Mutations in a minibinder against the Vibrio UPF0145 protein BCT11_17495

Target, BCT11_17495: MNLEKILMSTTNSIIDGFYIAENKGIVTSSVVSGTNIFRDVFAGFRDVIGGKSQSYTNKIEEIKLEALEGLKTQAIDKSCNAILGVSIDVDEISGGGKSMLMVTAVGTAVVAKSRS

Starting binder, 67 residues: DEEEKARLVRKARRAWRPLRKKALLMIEQGEPTEDIIREVKRLARRQGVDSSLERSIVRFVREEAAQ

In silico complex, binder last:
């Protein structure tokens, strides 16, 4: 099943014309940013004009997309075609003088079938 | 169900720290990068972390080794 074909929703509701044939349970995907998060922030500071917050925002979006792709992979591994109730948590983790971002995506993998 | 989602988020956060600590220790001891990767994969699988987190620790090791 192509990853782009996995339906994802933040709600527990099935879209019109579909029903849940199987509920395969909760799936998770956690991604941690690389070791360079502080360097990325300081590079944006040296560019001064708005670059700092844009670099930070871009990094968060990159990691969010990776976590969502991981959820799709988990759904495919369970032979599911949809993920409901998707939620994303973004955490900043510190350690060793470095700051990292952790994004954890969670959802419920289901088999959705059309009503015929 | 919201509590279970929150529990899984906390579990993932708690799983990261020992993996990072082990990786950094092995790096400091001069272990070959591929041996470090093999070990952190083993630990991640024992902890039952998802494959995205396993890839994250592998990426962390490779990035640290490149410095």
């Amino acid at each position: 099943m192509n990853l782009e074909k996995i339906l994802m929703s933040t709600t527990n509701s099935i879209i019109d014309g579909f029903y849940i044939a199987e509920n395969k349970g909760i799936v998770t995907s956690s991604v941690v940013s690389g070791t360079n998060i502080f360097r990325d922030v300081f590079a944006g500071f040296r560019d001064v004009i708005g670059g700092k917050s844009q670099s930070y925002t871009n990094k968060i979006e990159e990691i969010k997309l990776e976590a969502l792709e991981g959820l799709k992979t988990q759904a495919i591994d369970k032979s599911c075609n949809a993920i409901l109730g998707v939620s994303i948590d973004v955490d900043e983790i510190s350690g060793g003088g470095k700051s990292m971002l952790m994004v954890t995506a969670v959802g419920t993998a289901v088999v959705a079938k059309s009503r015929s | 169900d919201e509590e279970e989602k929150a529990r899984l988020v906390r579990k993932a956060r708690r799983a990261w720290r020992p993996l990072r600590k082990k990786a950094l220790l092995m790096i400091e001891q001069g272990e070959p990068t591929e041996d470090i990767i093999r070990e952190v994969k083993r630990l991640a699988r024992r902890q039952g972390v998802d494959s995205s987190l396993e890839r994250s620790i592998v990426r962390f090791v490779r990035e640290e080794a490149a410095q």

The site lies mostly on the target's strands. It includes hydrophobic side chains such as Val32, Ile93, Met100 and Met102, a polar stretch from Thr28 to Ser30, and the charged Glu66, Asp91 and Lys98. The binder meets it with helix 1, helix 3 and the loop before helix 3. Every structure and effect described here is computed, not measured. Each candidate adds a mutation to the baseline, the best design so far.

1. Problem: What does p.Glu3Ser, near the start of binder helix 1, do? Solution: Predicted binding is essentially unchanged. Neither glutamate nor serine keeps a contact with the target, which suggests that the charge and length given up contribute little. The starting design remains the baseline.

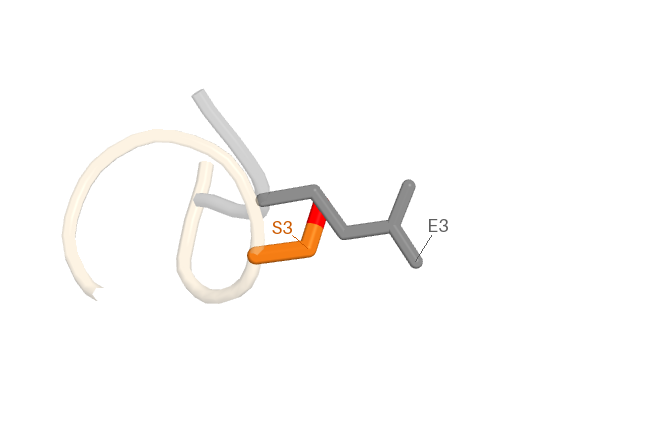
The site of p.Glu3Ser, with the old side chain gray and the new one orange; target residues, blue in close-ups, are too distant to appear here. Dashes in these pictures mark polar contacts in a single prediction; a bond that most other predictions lack is treated as absent in the text.

2. Problem: How does p.Ala12Phe, in the middle of helix 1, fare? Solution: The modelled interface deteriorates sharply. Binder Ala12 only grazes target Ser30, Met102 and Thr104, and with phenylalanine there the binder can no longer be placed reliably. A broad, rigid ring probably does not fit between the helix and the target's strands, though there are no dependable new contacts to confirm this. The mutation is dropped.

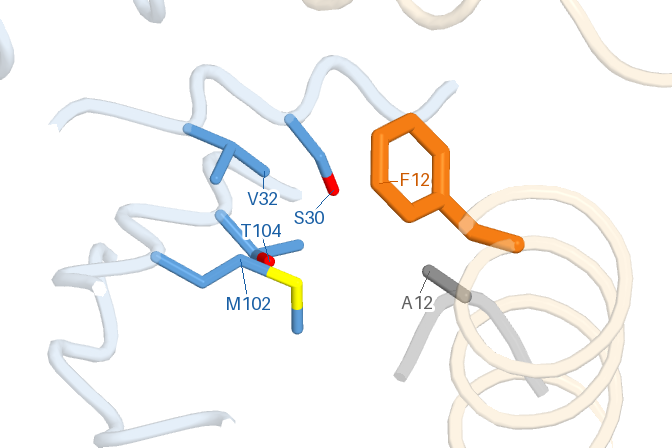
The p.Ala12Phe mutation beside target Ser30, Val32, Met102 and Thr104.

3. Problem: What happens with p.Ala12Glu at the same position? Solution: Predicted affinity falls steeply. Where alanine made only glancing contact, glutamate rests against target Ser30 and hydrogen-bonds to it, and binder Lys5 gains contact with target Ile26. These gains do not explain the result. One possibility is that partly burying a negative charge, with no positive partner, costs more than the hydrogen bond returns. The baseline stands.

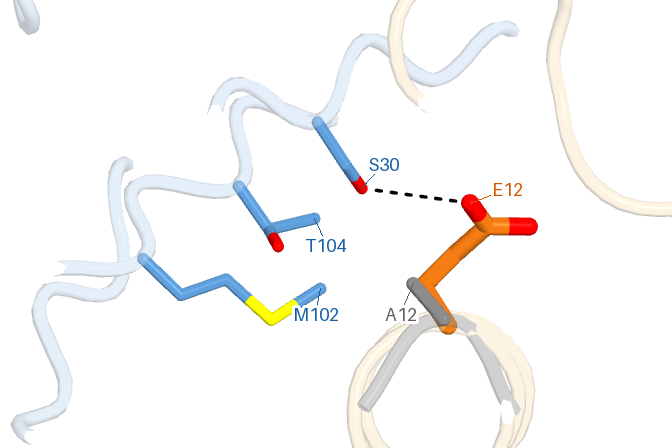
The p.Ala12Glu mutation with target Ser30, Met102 and Thr104.

4. Problem: What is the effect of p.Asp50Glu, in the loop before helix 3? Solution: The modelled interaction gets weaker. Binder Asp50 lies against target Thr28 and Ser29 and hydrogen-bonds to the Ser30 backbone. Glutamate keeps that bond and the Ser29 contact but leaves Thr28. Binder Ser52 gains a bond to the target Ser30 backbone but loses its packing against Ser29, while binder Leu53 and Trp16 lose theirs against target Ser30 and Met100, respectively. Since the charge is the same, the extra length probably disturbs a close fit. Asp50 stays.

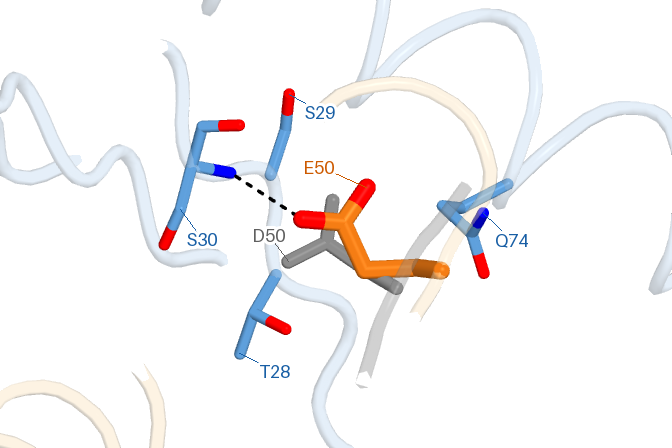
The p.Asp50Glu mutation near target Thr28, Ser29, Ser30 and Gln74.

5. Problem: How does the design respond to p.Ser56Ile in helix 3? Solution: Predicted binding is far weaker. Binder Ser56 sits against target Val32 and hydrogen-bonds to its backbone, whereas the isoleucine candidate has no trustworthy bound arrangement. Isoleucine removes the hydroxyl and adds branched bulk, and either change could spoil a close approach to the strand. A hydrophobic target residue can still call for a polar partner when its backbone is involved. Serine is retained.

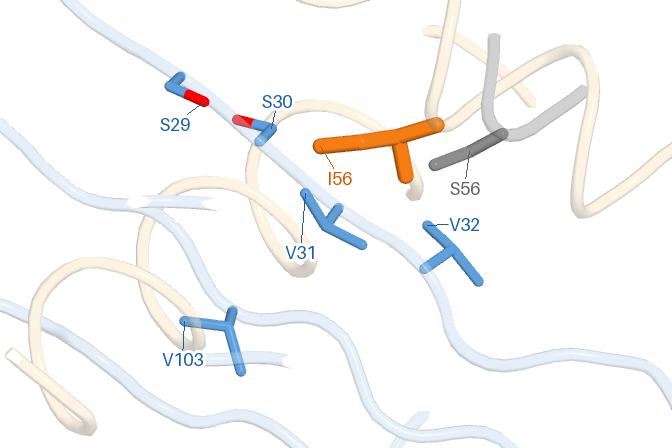
The p.Ser56Ile candidate overlaid on the baseline's pose, with target Ser29, Ser30, Val31, Val32 and Val103.

6. Problem: What follows from p.Arg17Tyr in helix 1? Solution: Predicted affinity holds about level. Binder Arg17 has no persistent target contact in this baseline, and tyrosine merely brushes target Ile93 and Ser94. The ring seems to cover too little surface to matter, and the mutation is not adopted.

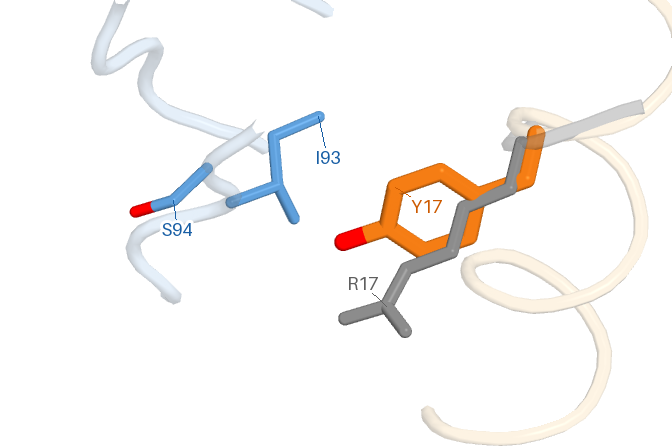
The p.Arg17Tyr mutation next to target Ile93 and Ser94.

7. Problem: What does p.Arg20Gln, farther along helix 1, do? Solution: The modelled interface improves. Binder Arg20 leans on target Gly95 and hydrogen-bonds to its backbone, and glutamine keeps the bond without the packing. The contacts alone do not account for the gain. A shorter, neutral side chain may make the bond while giving up less freedom, or avoid repulsion from nearby target Lys98. Gln20 joins the baseline.

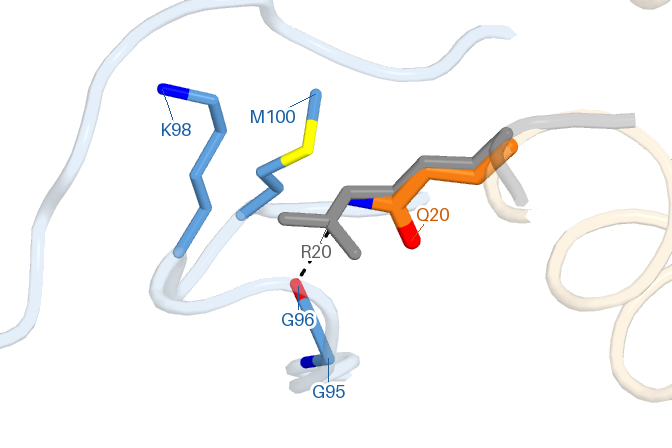
The p.Arg20Gln mutation with target Gly95, Gly96, Lys98 and Met100.

8. Problem: On this baseline, how does p.Asp50Leu fare? Solution: It is predicted to weaken binding. Leucine still touches target Thr28 and Ser29, but its side chain cannot bond to the Ser30 backbone. Helix 1 contacts also shift: binder Lys5 moves its hydrogen bond from target Gly85 to Ser87, binder Leu8 leaves target Ile26 and Thr28 for Val106, and binder Ala12 meets target Met102. Packing apparently cannot replace aspartate's polar interaction, so Asp50 is kept.

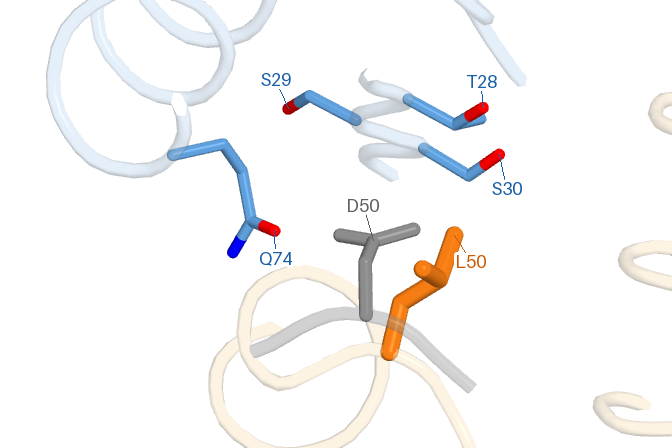
The p.Asp50Leu mutation beside target Thr28, Ser29, Ser30 and Gln74.

9. Problem: What is the result of p.Lys5Trp, early in helix 1? Solution: Predicted affinity falls. Binder Lys5 lies along target Val106 and hydrogen-bonds to the Gly85 backbone. Tryptophan spreads over target Ser87, Asp89 and Val106 without making that bond, while binder Gln20 gains packing against target Gly95. The wider contact seems a poor trade for lysine's flexible reach and charged, hydrogen-bonding tip. Lys5 remains.

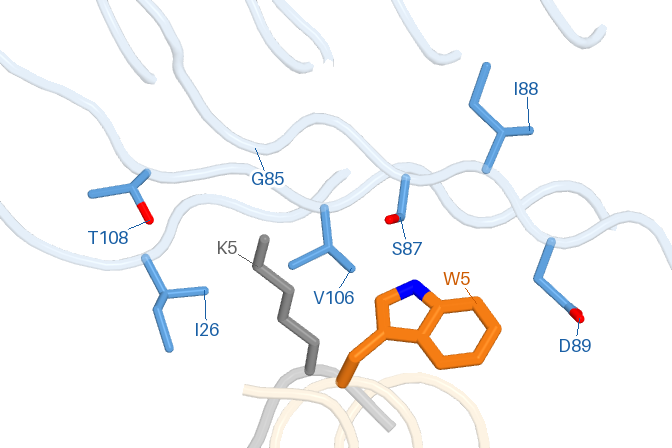
The p.Lys5Trp mutation among target residues including Ile26, Gly85, Ser87, Asp89 and Val106.

10. Problem: What happens when p.Asp50Asn turns the loop's acid into an amide? Solution: Predicted binding is weaker. Asparagine preserves the contacts with target Thr28, Ser29 and the Ser30 backbone and adds a hydrogen bond to Ser30, against which binder Ser52 now also rests. Nothing in these contacts explains the decline. Since the shape is nearly the same, the negative charge itself may matter, perhaps by making a better hydrogen-bond acceptor. The baseline is unchanged.

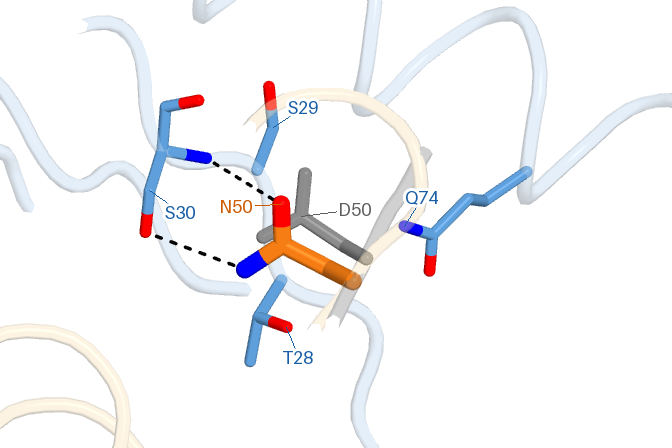
The p.Asp50Asn mutation with target Thr28, Ser29, Ser30 and Gln74.

11. Problem: How does p.Asp50Thr compare with the baseline? Solution: The modelled interface deteriorates. Threonine touches only target Thr28, giving up Ser29 and the bond to the Ser30 backbone. Binder Lys5, Leu8 and Ala12 change partners just as they do with p.Asp50Leu. Taken with glutamate, leucine and asparagine, this suggests that the position depends on both the reach and the charge of aspartate, which stays.

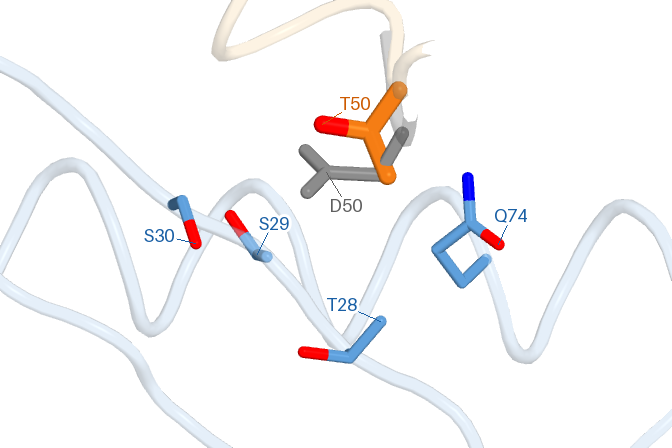
The p.Asp50Thr mutation near target Thr28, Ser29, Ser30 and Gln74.

12. Problem: What does p.Glu2Thr do at the binder's amino end? Solution: The modelled interaction stays much the same. Neither side chain engages the target steadily, so there is probably little to gain or lose at this tip of helix 1. The baseline keeps Glu2.

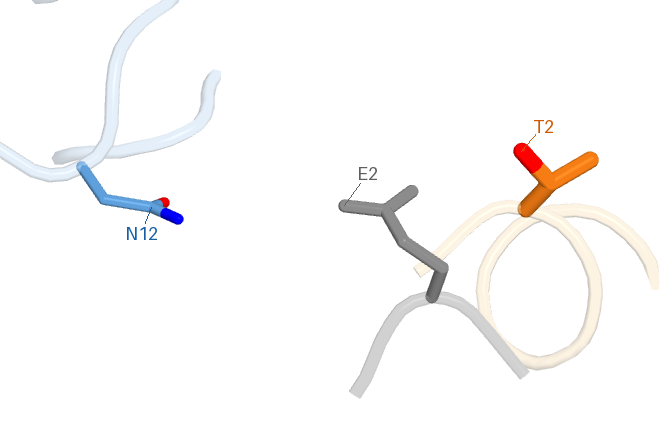
The p.Glu2Thr mutation with target Asn12.

13. Problem: What is the effect of p.Leu8Ala in helix 1? Solution: Predicted affinity hardly moves. Binder Leu8 rests on target Ile26 and Thr28, which alanine scarcely reaches. That packing appears to contribute little, a reminder that a visible contact need not be an important one. Leu8 stays in the baseline.

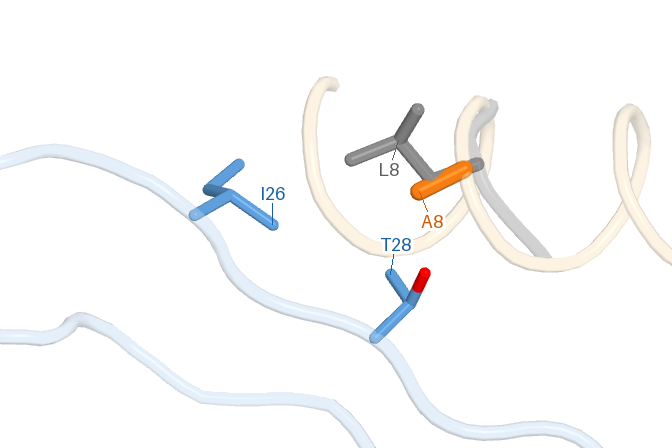
The p.Leu8Ala mutation beside target Ile26 and Thr28.

14. Problem: How does p.Pro18Gln, within helix 1, fare? Solution: Predicted binding is about as strong as before. Glutamine generally suits a helix better than proline, but neither has a lasting target contact here. Elsewhere, binder Lys5 and Arg13 lose packing against target Val106 and Asp91, respectively, and binder Ser51 loses its hydrogen bond to target Gln74, with no evident net cost. The mutation is not carried forward.

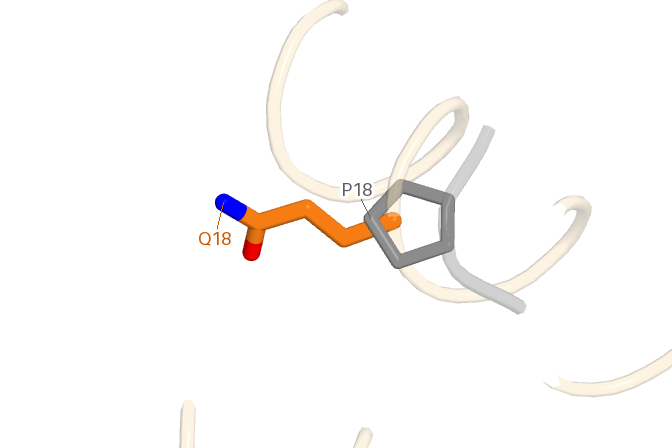
The site of p.Pro18Gln, with no target residue near enough to be drawn.

15. Problem: What follows from p.Glu64Tyr, near the end of helix 3? Solution: The modelled interaction gets weaker. Binder Glu64 lies against target Lys98 and forms a salt bridge with it, while tyrosine finds no steady partner. Binder Lys5 also loses contact with target Val106, and binder Trp16 with target Met100. The missing charge pair is the likeliest cause, and Glu64 is retained.

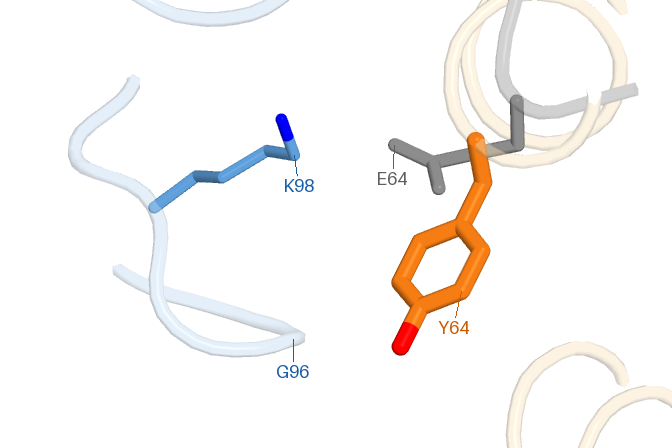
The p.Glu64Tyr mutation with target Gly96 and Lys98.

16. Problem: What does p.Arg13Asp in helix 1 do? Solution: This mutation is predicted to weaken binding. Binder Arg13 packs against target Asp91 and Met102 and makes a salt bridge with Asp91. Aspartate loses these contacts and puts its negative charge close to that target acid. Attraction probably turns into repulsion, which added contact between binder Trp16 and target Met102 does not offset. Arg13 stays.

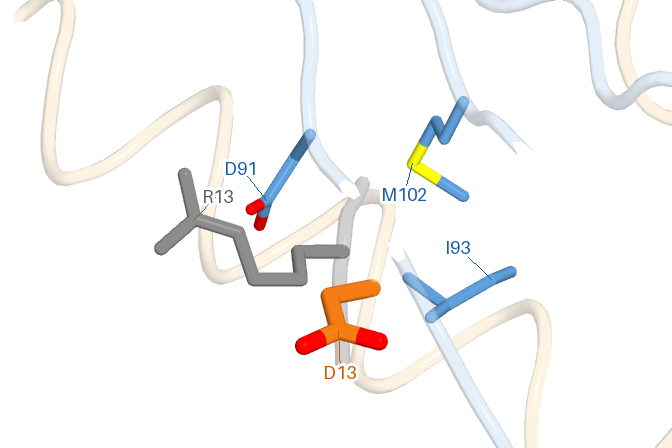
The p.Arg13Asp mutation near target Asp91, Ile93 and Met102.

17. Problem: How does the design respond to p.Ala12Gln in helix 1? Solution: Predicted affinity rises. Alanine only skims target Ser30, Met102 and Thr104, whereas glutamine settles against Ser30. Binder Lys5 gains contact with target Ile26 and Gly107, and binder Val9 with target Val106, although binder Leu8 leaves target Thr28. Glutamine plausibly fills the space without phenylalanine's rigid bulk or glutamate's charge. Those candidates carried binder Arg20, however, so the comparison is not exact. Gln12 enters the baseline.

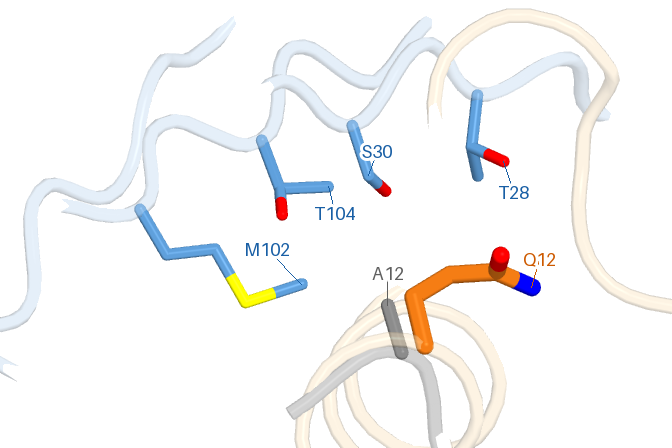
The p.Ala12Gln mutation with target Thr28, Ser30, Met102 and Thr104.

18. Problem: What is the result of p.Ile37Leu in helix 2? Solution: The modelled interface is comparable to the baseline's. Neither of these similar hydrophobic residues holds a contact with the target. Binder Glu63 loses its packing against target Gly34, apparently to little effect. Ile37 is kept.

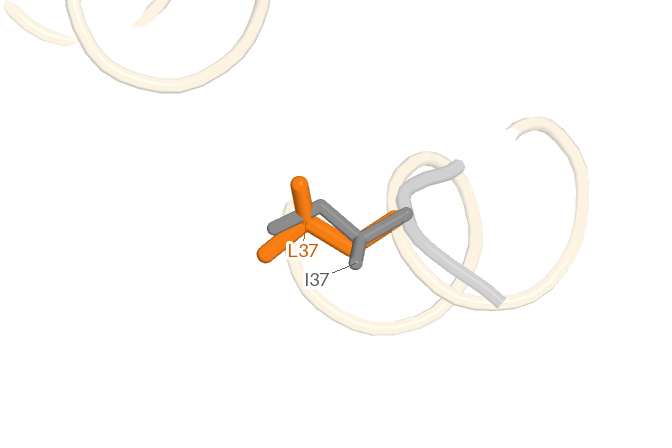
The site of p.Ile37Leu, with no target residue within drawing distance.

The best design carries p.Ala12Gln and p.Arg20Gln. Its predicted binding is far stronger than the starting design's, and its interface is modelled with confidence.

Final binder: DEEEKARLVRKQRRAWRPLQKKALLMIEQGEPTEDIIREVKRLARRQGVDSSLERSIVRFVREEAAQ

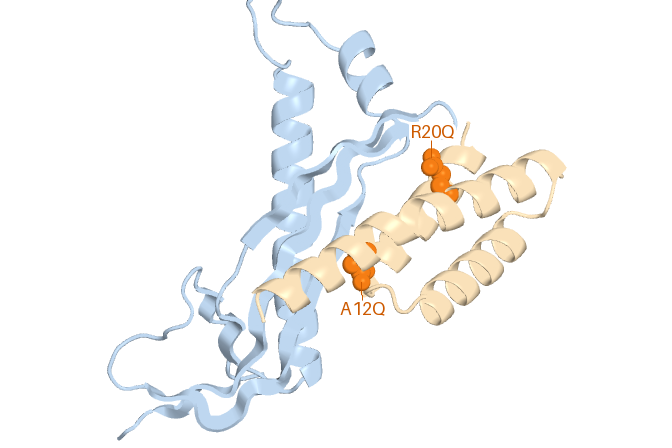
The whole final complex, with the target pale blue, the binder pale orange and the side chains from p.Ala12Gln and p.Arg20Gln as orange spheres.

Against this target, the predictions favor a binder that hydrogen-bonds to exposed backbone and complements nearby charges. For the backbone, that means aspartate at binder position 50 facing target Ser30, a small hydroxyl at 56 facing target Val32, lysine at 5 reaching target Gly85, and glutamine at 20 reaching target Gly95. For the charges, it means a positive side chain at 13 for target Asp91 and a negative one at 64 for target Lys98. At position 12, a flexible, neutral amide against target Ser30 is preferred. Binder Val9, Trp16, Leu53 and Phe60 cover the hydrophobic surface in the model, though no candidate tests them.

The predictions disfavor a bulky ring or an acid at binder position 12, a branched hydrophobic residue at 56, an acid at 13, aromatic replacements at 5 and 64, and every substitute tried at 50, even the closest. The mutations tried at 2, 3, 8, 17, 18 and 37 make little predicted difference.